# Side-chain swaps in a nanobody against an oyster MAM domain

The target comes from a MAM domain-containing protein of oysters (Ostreidae) and may be just one domain of it. The binding site spans strands rich in aromatic residues and the neighboring loops.

Target sequence: MLEFVLQSYFGIGPSQGSYYAVFTSSSTTQQYAFLVAEAYLPEFSVRVTFDYTTYGTGKVYFSYGQGETTRYTSLFNSSGDNKVWKTASATIPAGKKSFYYFTGYAGGNGFGVVAIDNVRVTQL

Starting nanobody: QVQLVESGGGLVQAGGSLRLSCAASGSTLRTVLMGWYRQAPGKQRELVATIPGEDIKDYADSVKGRFTISRDNAKNTVYLQMNSLKPEDTAVYYCRHTRIIGGRARDYWGQGTQVTVSS

Backbone model:
Amino acid sequence: MLEFVLQSYFGIGPSQGSYYAVFTSSSTTQQYAFLVAEAYLPEFSVRVTFDYTTYGTGKVYFSYGQGETTRYTSLFNSSGDNKVWKTASATIPAGKKSFYYFTGYAGGNGFGVVAIDNVRVTQL
Amino acid sequence: QVQLVESGGGLVQAGGSLRLSCAASGSTLRTVLMGWYRQAPGKQRELVATIPGEDIKDYADSVKGRFTISRDNAKNTVYLQMNSLKPEDTAVYYCRHTRIIGGRARDYWGQGTQVTVSS
């Protein structure tokens, strides 16, 4: 299983360290990695805001699910190589046992990078 | 325990069609990716098609326009419709599921089904 590698940032205070996640691949076969939120979201509607960047073959999707679903809804996908940090957001409706995750793609036809940082959740 | 069983492979003439099925035993809750990979003798396993979201389907360039991936959640089954088959499509085809368990993604693979395309 390929995974995003967490990189730490030193923030103010030990409990506030920041991380960003990076997934890269130069494999001749396209590779996938998932970055999953550890805990369920609050049951009210939320906006999830995040920074991302892609390079080469890199693509990123943001998806959510609720409850014990076998279906997932993609709320965001990157477009094109940008090589710069961008900010995106998506709204997750109110619901029980809400969770979100990122899917990163890289490789297949050249080197690719996906990076995700600064994920934050606000109540709507 | 999750087990994946592929079926539908076989011998077919070039230009023909096959439909592969991958049935999952057990719960498929939190399955975030279903896909098909293939491996020809002496080569590395390569992506053929994936369905990593409800409305998202990705295909390898070599199969775009010829192959279609689909899923039937009620039957816990993912399909690969292969049309206009070429000898280069000859390989063992493997089903893959990725599931989120305990906040981590885990891969499950089938045993594979042989597809042979004669000229």
């Amino acid at each position: 299983m390929l995974e995003f590698v967490l990189q730490s940032y030193f923030g103010i205070g030990p409990s506030q360290g920041s991380y960003y996640a990076v997934f890269t691949s130069s494999s001749t076969t396209q590779q996938y990695a998932f970055l999953v939120a550890e805990a369920y979201l609050p049951e009210f509607s939320v906006r999830v805001t995040f920074d991302y960047t892609t390079y080469g073959t890199g693509k990123v999707y943001f998806s959510y699910g609720q409850g014990e679903t076998t279906r997932y809804t993609s709320l965001f996908n990157s477009s094109g190589d940008n090589k710069v940090w961008k900010t995106a957001s998506a709204t997750i409706p109110a619901g029980k046992k809400s969770f979100y995750y990122f899917t990163g793609y890289a490789g297949g036809n050249g080197f690719g990078v996906v990076a995700i940082d600064n994920v934050r959740v606000t109540q709507l | 325990q999750v087990q994946l069983v592929e079926s539908g492979g076989g011998l077919v003439q070039a230009g023909g069609s096959l439909r592969l099925s991958c049935a999952a035993s057990g719960s498929t809750l939190r399955t975030v990716l279903m896909g098909w990979y293939r491996q020809a003798p002496g080569k590395q396993r390569e992506l053929v098609a994936t369905i990593p979201g409800e409305d998202i389907k990705d295909y390898a360039d070599s199969v775009k326009g010829r192959f279609t991936i689909s899923r039937d959640n009620a039957k816990n089954t993912v399909y690969l419709q292969m049309n206009s088959l070429k000898p280069e499509d000859t390989a063992v085809y493997y089903c893959r599921h990725t599931r989120i368990i305990g906040g981590r993604a885990r891969d499950y693979w089938g045993q594979g089904t042989q597809v042979t395309v004669s000229s």

Nothing here is measured: both the structures and the changes in binding come from a computational model. Residues are numbered sequentially along each chain, not by an antibody scheme. Every swap is in the nanobody, and each mutant is compared with the parent sequence, the best design up to that point.

## Arg106 to Ile

Problem: What happens when Arg106 in CDR3 becomes Ile?

Solution: Predicted binding is weaker, so the parent sequence stays. Arg106 has no steady contact with the target, yet the mutant cannot be placed confidently. The contacts do not explain this.

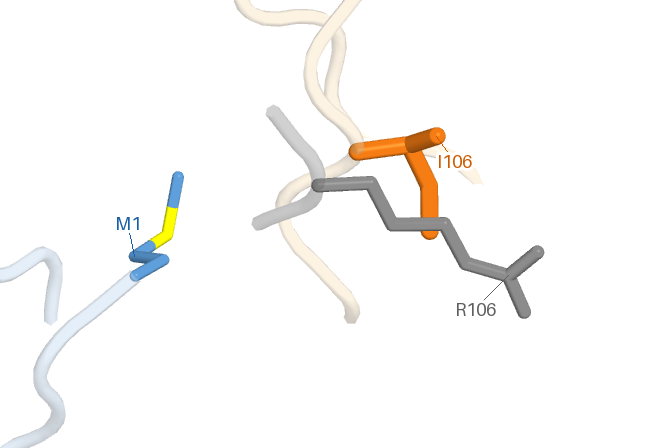
Arg106 to Ile beside target Met1, with the old side chain gray, the new one orange and target residues blue. Only one of the repeated predictions is pictured each time, with dashes for its possible hydrogen bonds; the text goes by what most predictions agree on, which may be fewer bonds.

## Ala105 to Ile

Problem: How does Ile fare in place of CDR3's Ala105?

Solution: The swap is predicted to diminish binding sharply and is dropped. Ala105 rests against target Phe34, while the mutant has no reliable pose. A branched side chain may not fit where a methyl group does.

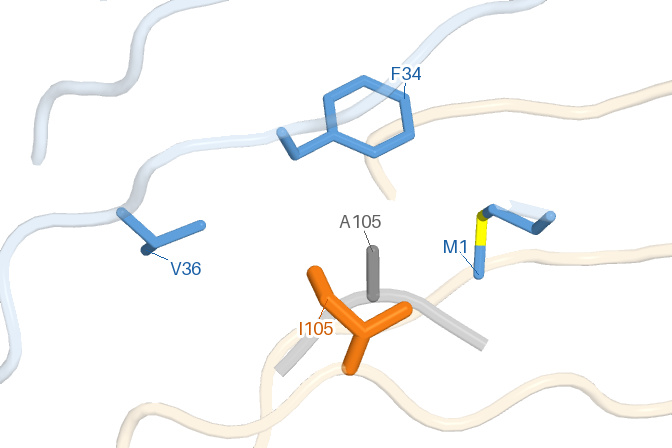
Ala105 to Ile with target Met1, Phe34 and Val36.

## Leu29 to Lys

Problem: What follows from swapping Leu29 in CDR1 for Lys?

Solution: The calculation disfavors it, and Leu stays. Leu29 lies against target Glu68, Thr69 and Thr70. Lys could in principle pair with that glutamate, but no dependable pose emerges, suggesting that nonpolar packing matters more here.

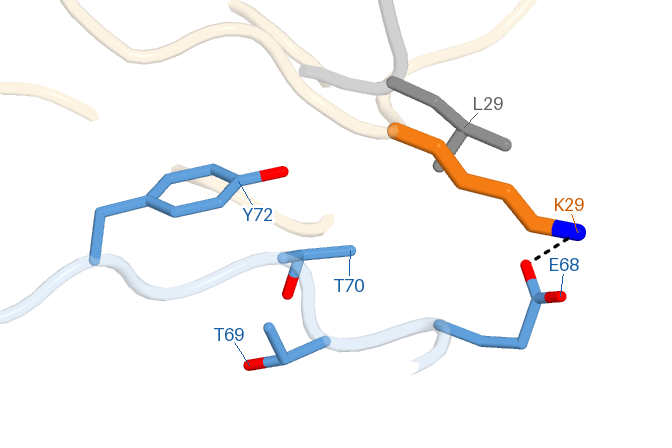
Leu29 to Lys with target Glu68, Thr69, Thr70 and Tyr72.

## Arg30 to Met

Problem: What does Met do in place of Arg30 in CDR1?

Solution: Binding is predicted to weaken, so the swap is discarded. Arg30 hydrogen-bonds to target Tyr40, touches Tyr40 and Phe99, and bonds through its backbone to Tyr72. Met lacks the polar tip, which may matter in this parent, though the mutant's placement is too uncertain to tell.

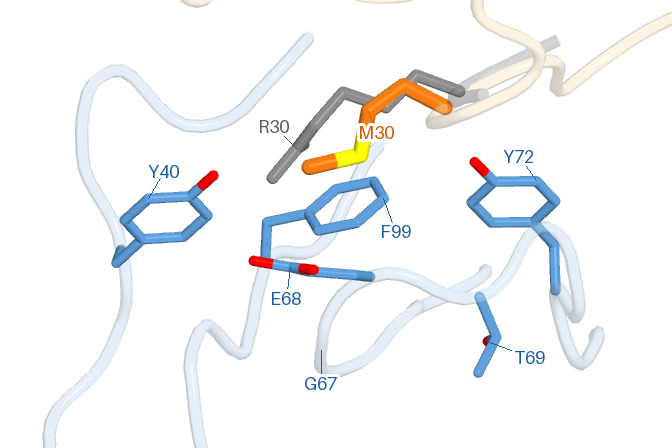
Arg30 to Met with target Tyr40, Tyr72 and Phe99.

## Thr31 to Ile, Val32 to Thr and Gly103 to Val

Problem: How do Thr31 to Ile and Val32 to Thr in CDR1 combine with Gly103 to Val in CDR3?

Solution: Predicted binding is much weaker, and none is kept. In the parent sequence, Thr31's backbone bonds to target Tyr72, Val32 meets Phe34 and Tyr101, and Gly103 grazes Val36. The mutant's pose is unresolved. A hydroxyl at 32 may suit its aromatic neighbors poorly, but no single swap can be blamed.

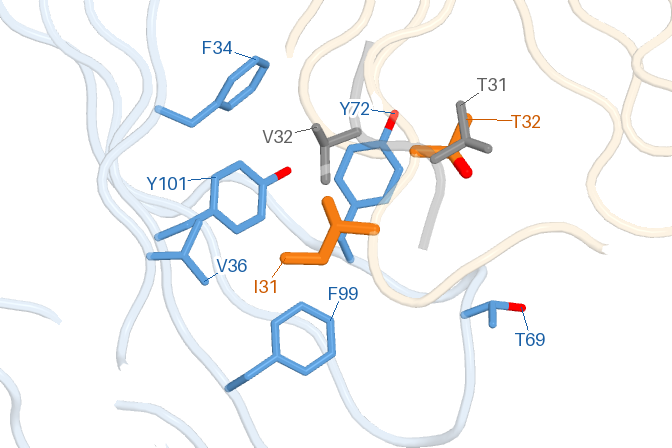
Val32 to Thr and Thr31 to Ile with target Phe34, Tyr72 and Tyr101.

## Gly103 to Glu

Problem: What is the effect of Glu at CDR3's Gly103?

Solution: This mutant is disfavored by the calculation and set aside. Gly103 only brushes target Val36, and the Glu version finds no convincing pose. A negative charge may be unwelcome beside nonpolar Val36 and acidic Glu38.

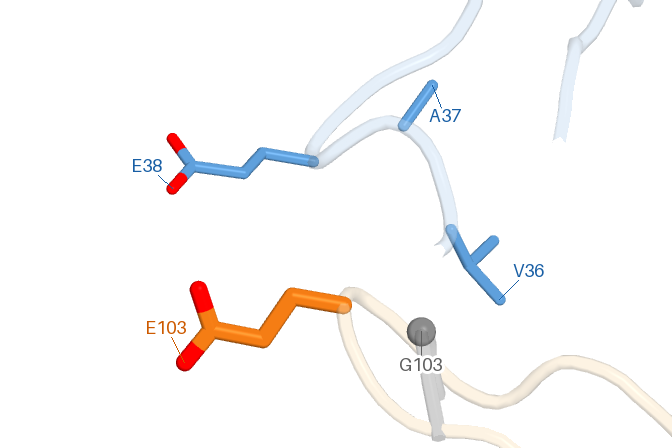
Gly103 to Glu with target Val36, Ala37 and Glu38.

## Arg30 to Asn, Met34 to Ile and Pro52 to Phe

Problem: What comes of Arg30 to Asn and Met34 to Ile in CDR1, with Pro52 to Phe in CDR2?

Solution: Together they are predicted to diminish binding greatly, leaving the parent sequence in place. In the parent, Arg30 engages target Tyr40, Tyr72 and Phe99, Pro52 touches Tyr105, and Met34 has no consistent partner. With no trustworthy pose for the mutant, the cause stays open.

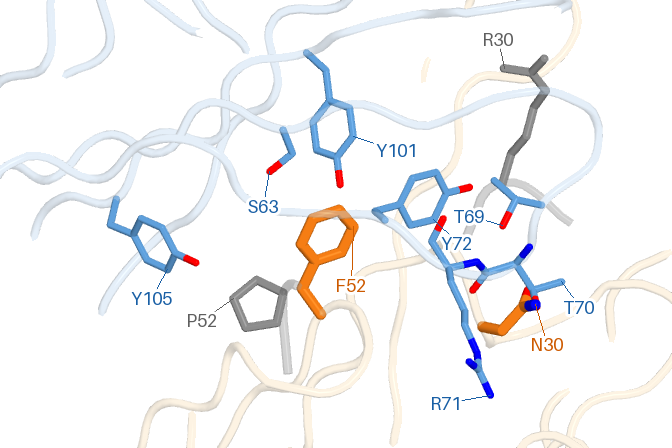
Arg30 to Asn and Pro52 to Phe, overlaid on the parent's pose, with target Thr69, Tyr72 and Tyr105.

## Gly53 to Asp, Asp58 to Asn and Gly103 to Leu

Problem: What do Gly53 to Asp and Asp58 to Asn in CDR2 do alongside Gly103 to Leu in CDR3?

Solution: Predicted binding is much stronger, and this mutant becomes the parent sequence. All three old residues barely reach the target. Now Asp53 hydrogen-bonds to the backbone of target Ser74, while Asn58 bonds to Gln30 and lies against Tyr105. Leu103 nestles among target Val36, Ala39, Tyr40 and Phe99, a largely nonpolar patch that plausibly suits it.

Meanwhile, the nanobody's Arg30 stops packing against target Tyr40 and Phe99, and its Thr31 loses the bond to Tyr72. The credit belongs to the three swaps jointly.

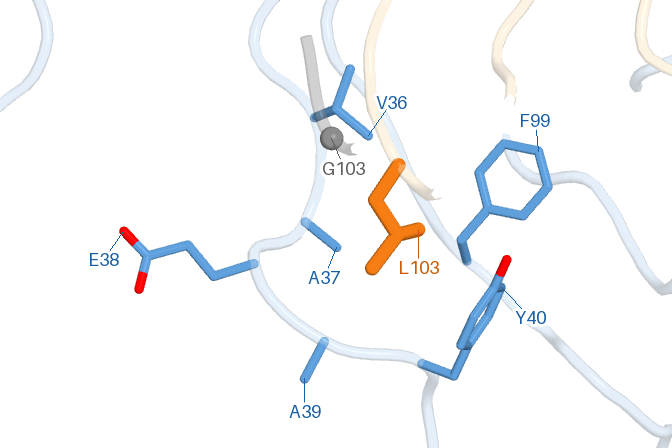
Gly103 to Leu with target Val36, Ala39, Tyr40 and Phe99.

## Arg30 to Asn

Problem: How does Arg30 to Asn in CDR1 fare alone in this parent sequence?

Solution: It is predicted to boost binding and is carried forward. Arg30 here bonds to the backbones of target Gly67 and Thr69 and contacts Tyr72. Asn gives up Gly67, keeps the Thr69 bond, and both touches and hydrogen-bonds to Tyr72. Nanobody Leu47 and Thr50 also gain contacts with target Thr29 and Tyr32, respectively.

With Leu103 covering Arg30's former patch, a shorter residue may fit better. The earlier mutant containing Asn30 had a different parent and other swaps, so it did not test Asn alone.

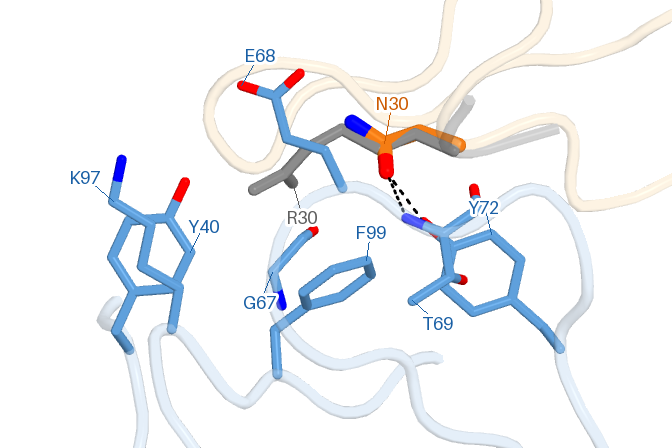
Arg30 to Asn with target Gly67, Thr69 and Tyr72.

## Pro52 to Leu

Problem: What changes when CDR2's Pro52 becomes Leu?

Solution: The calculation favors Leu, which joins the parent sequence. Pro52 by now only skims target Tyr72 and Tyr105, whereas Leu settles against Tyr61. Its longer nonpolar side chain probably reaches a ring that proline cannot.

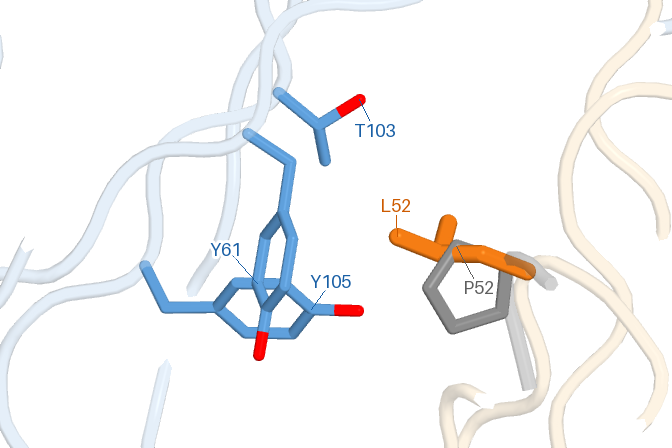
Pro52 to Leu with target Tyr61, Thr103 and Tyr105.

## Val32 to Met, Arg96 to Val and Arg106 to Trp

Problem: What results from Val32 to Met in CDR1, with Arg96 to Val and Arg106 to Trp in CDR3?

Solution: Predicted binding is about the same, and the parent sequence is retained. Met32 keeps target Tyr101 but trades Phe34 for Tyr72. Val96 loses Arg's hydrogen bond and most of its contact with target Tyr32, and residue 106 hardly touches Met1 either way. Nanobody Tyr37 gains packing on target Tyr32, and Asp107 gains a bond to Met1's backbone, so gains may offset losses.

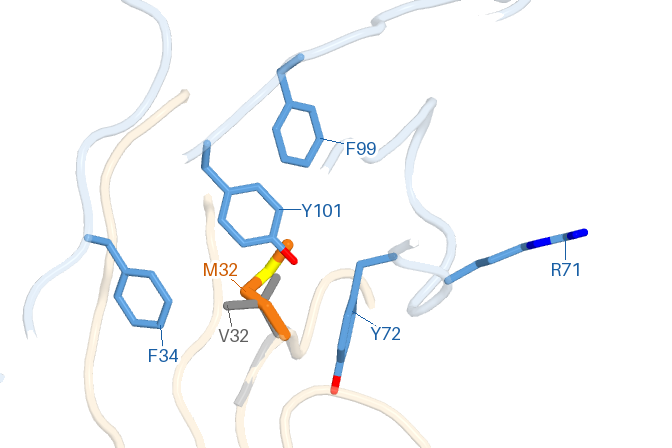
Val32 to Met with target Phe34, Tyr72 and Tyr101.

## Val32 to Ile

Problem: What does Ile do in place of Val32 in CDR1?

Solution: The calculation sees little difference, so Val stays. Ile preserves the contacts with target Phe34 and Tyr101 and adds Tyr72. Either branched nonpolar residue seems adequate for these rings.

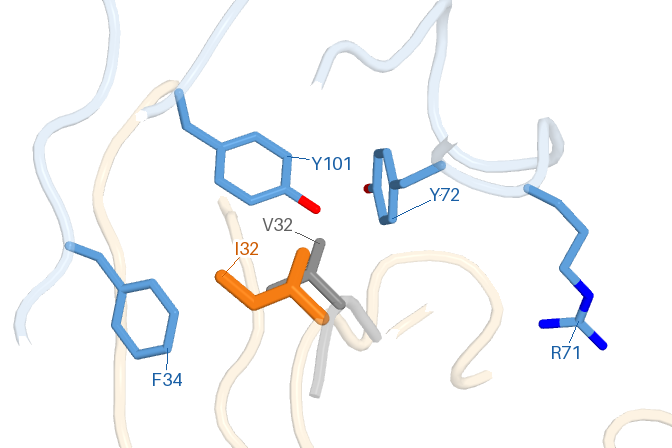
Val32 to Ile with target Phe34, Tyr72 and Tyr101.

## Leu52 to Tyr

Problem: How does Tyr compare with Leu52 in CDR2?

Solution: Tyr is predicted to diminish binding and is not adopted. It keeps Leu's contact with target Tyr61, adds packing on Tyr101 and Thr103, and hydrogen-bonds to Ser63 and Thr103. These extra contacts do not explain the loss. Fitting a bulky ring may carry a cost, which would be consistent with the earlier mutant containing Phe52.

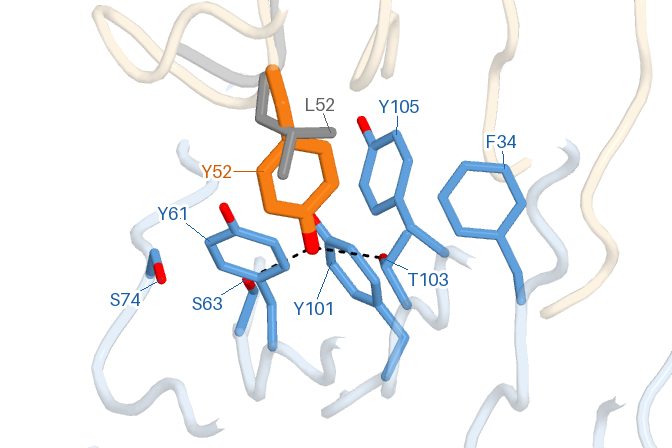
Leu52 to Tyr with target Tyr61, Ser63, Tyr101 and Thr103.

## Ile100 to Gln

Problem: What happens if Ile100 in CDR3 becomes Gln?

Solution: The calculation strongly disfavors the swap, and Ile remains. Ile100 sits against target Val36, Phe99 and Tyr101. Gln loses Tyr101, and nanobody Ala105 and Asp107 both lose touch with target Met1. A polar amide probably fits this hydrophobic patch badly and may unsettle the loop.

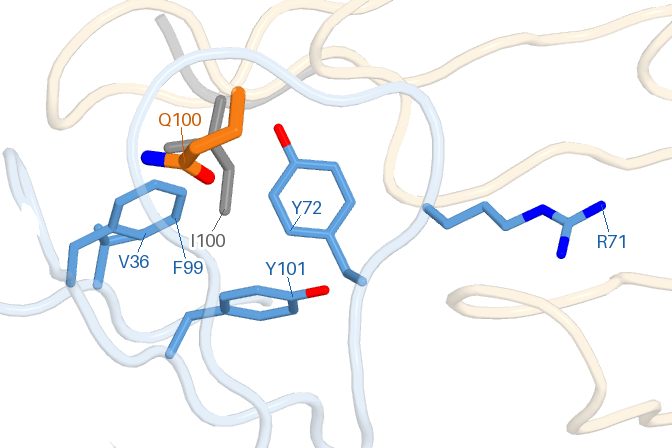
Ile100 to Gln with target Val36, Phe99 and Tyr101.

## Arg96 to Tyr

Problem: What is the effect of Tyr at CDR3's Arg96?

Solution: Predicted binding is essentially unchanged, so Arg is kept. Both residues pack against target Tyr32 and hydrogen-bond to it, suggesting that the charge is dispensable. Elsewhere, nanobody Leu52 gains target Phe34 and Asp53 bonds to Ser63 and Tyr101, while Thr50 loses its packing on Tyr32.

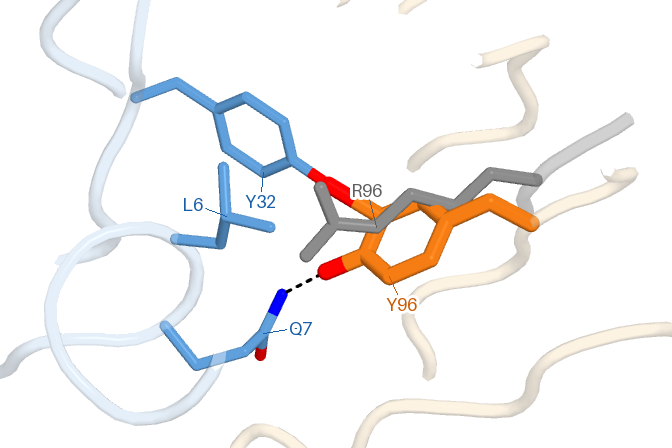
Arg96 to Tyr with target Leu6, Gln7 and Tyr32.

## Asn30 to Pro

Problem: How does Pro fare in place of Asn30 in CDR1?

Solution: It is neither favored nor disfavored by the calculation, and Asn stays. In this parent, Asn30 simply rests on target Glu68. Pro adds Thr69 and Tyr72, while nanobody Leu29 loses Thr69. Asn's amide therefore seems inessential.

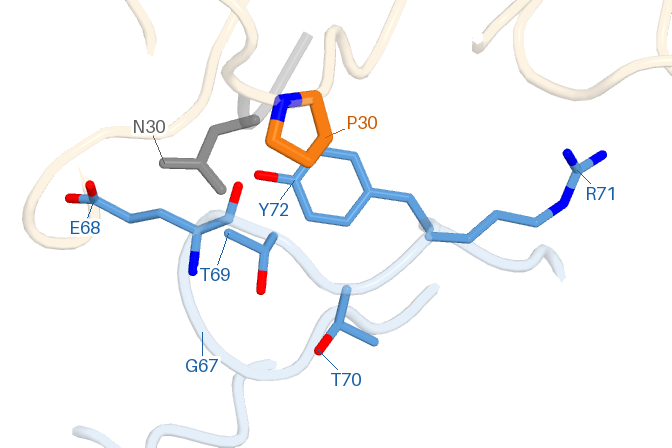
Asn30 to Pro with target Glu68, Thr69 and Tyr72.

## The final design

The best design carries Arg30 to Asn, Pro52 to Leu, Gly53 to Asp, Asp58 to Asn and Gly103 to Leu. Its interface is modelled confidently, and its predicted binding is much stronger than the starting nanobody's.

Final sequence: QVQLVESGGGLVQAGGSLRLSCAASGSTLNTVLMGWYRQAPGKQRELVATILDEDIKNYADSVKGRFTISRDNAKNTVYLQMNSLKPEDTAVYYCRHTRIIGLRARDYWGQGTQVTVSS

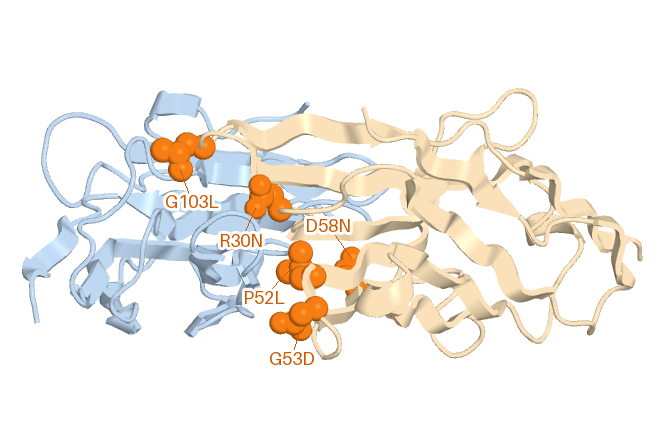
The final complex, with the target pale blue, the nanobody pale orange and the changed side chains as orange spheres.

## What this target wants

The predictions favor nonpolar side chains over the target's Phe34, Val36, Phe99 and Tyr101. The nanobody supplies Ile100, Val or Ile at 32, a small Ala105, and Leu103, whose benefit is seen only within a triple swap. Leu also suits position 52, against target Tyr61, and position 29, against Glu68 and Thr69. Once Leu103 is present, a compact Asn or Pro serves at 30.

Hydrogen bonds complete the modelled interface. Nanobody Tyr37 and Arg96 bond to target Tyr32, with Tyr an equal alternative at 96. Asn58 bonds to target Gln30 and Lys59, Thr50 to Tyr105, and Asp61 to Asn109. Asp53 is retained but has no steady contact in the final model.

In the parents tested, the predictions argue against Gln at 100, Ile at 105 or 106, Glu at 103, Lys at 29, Met at 30 and Tyr at 52. They favor matching size and polarity to each patch over simply adding contacts.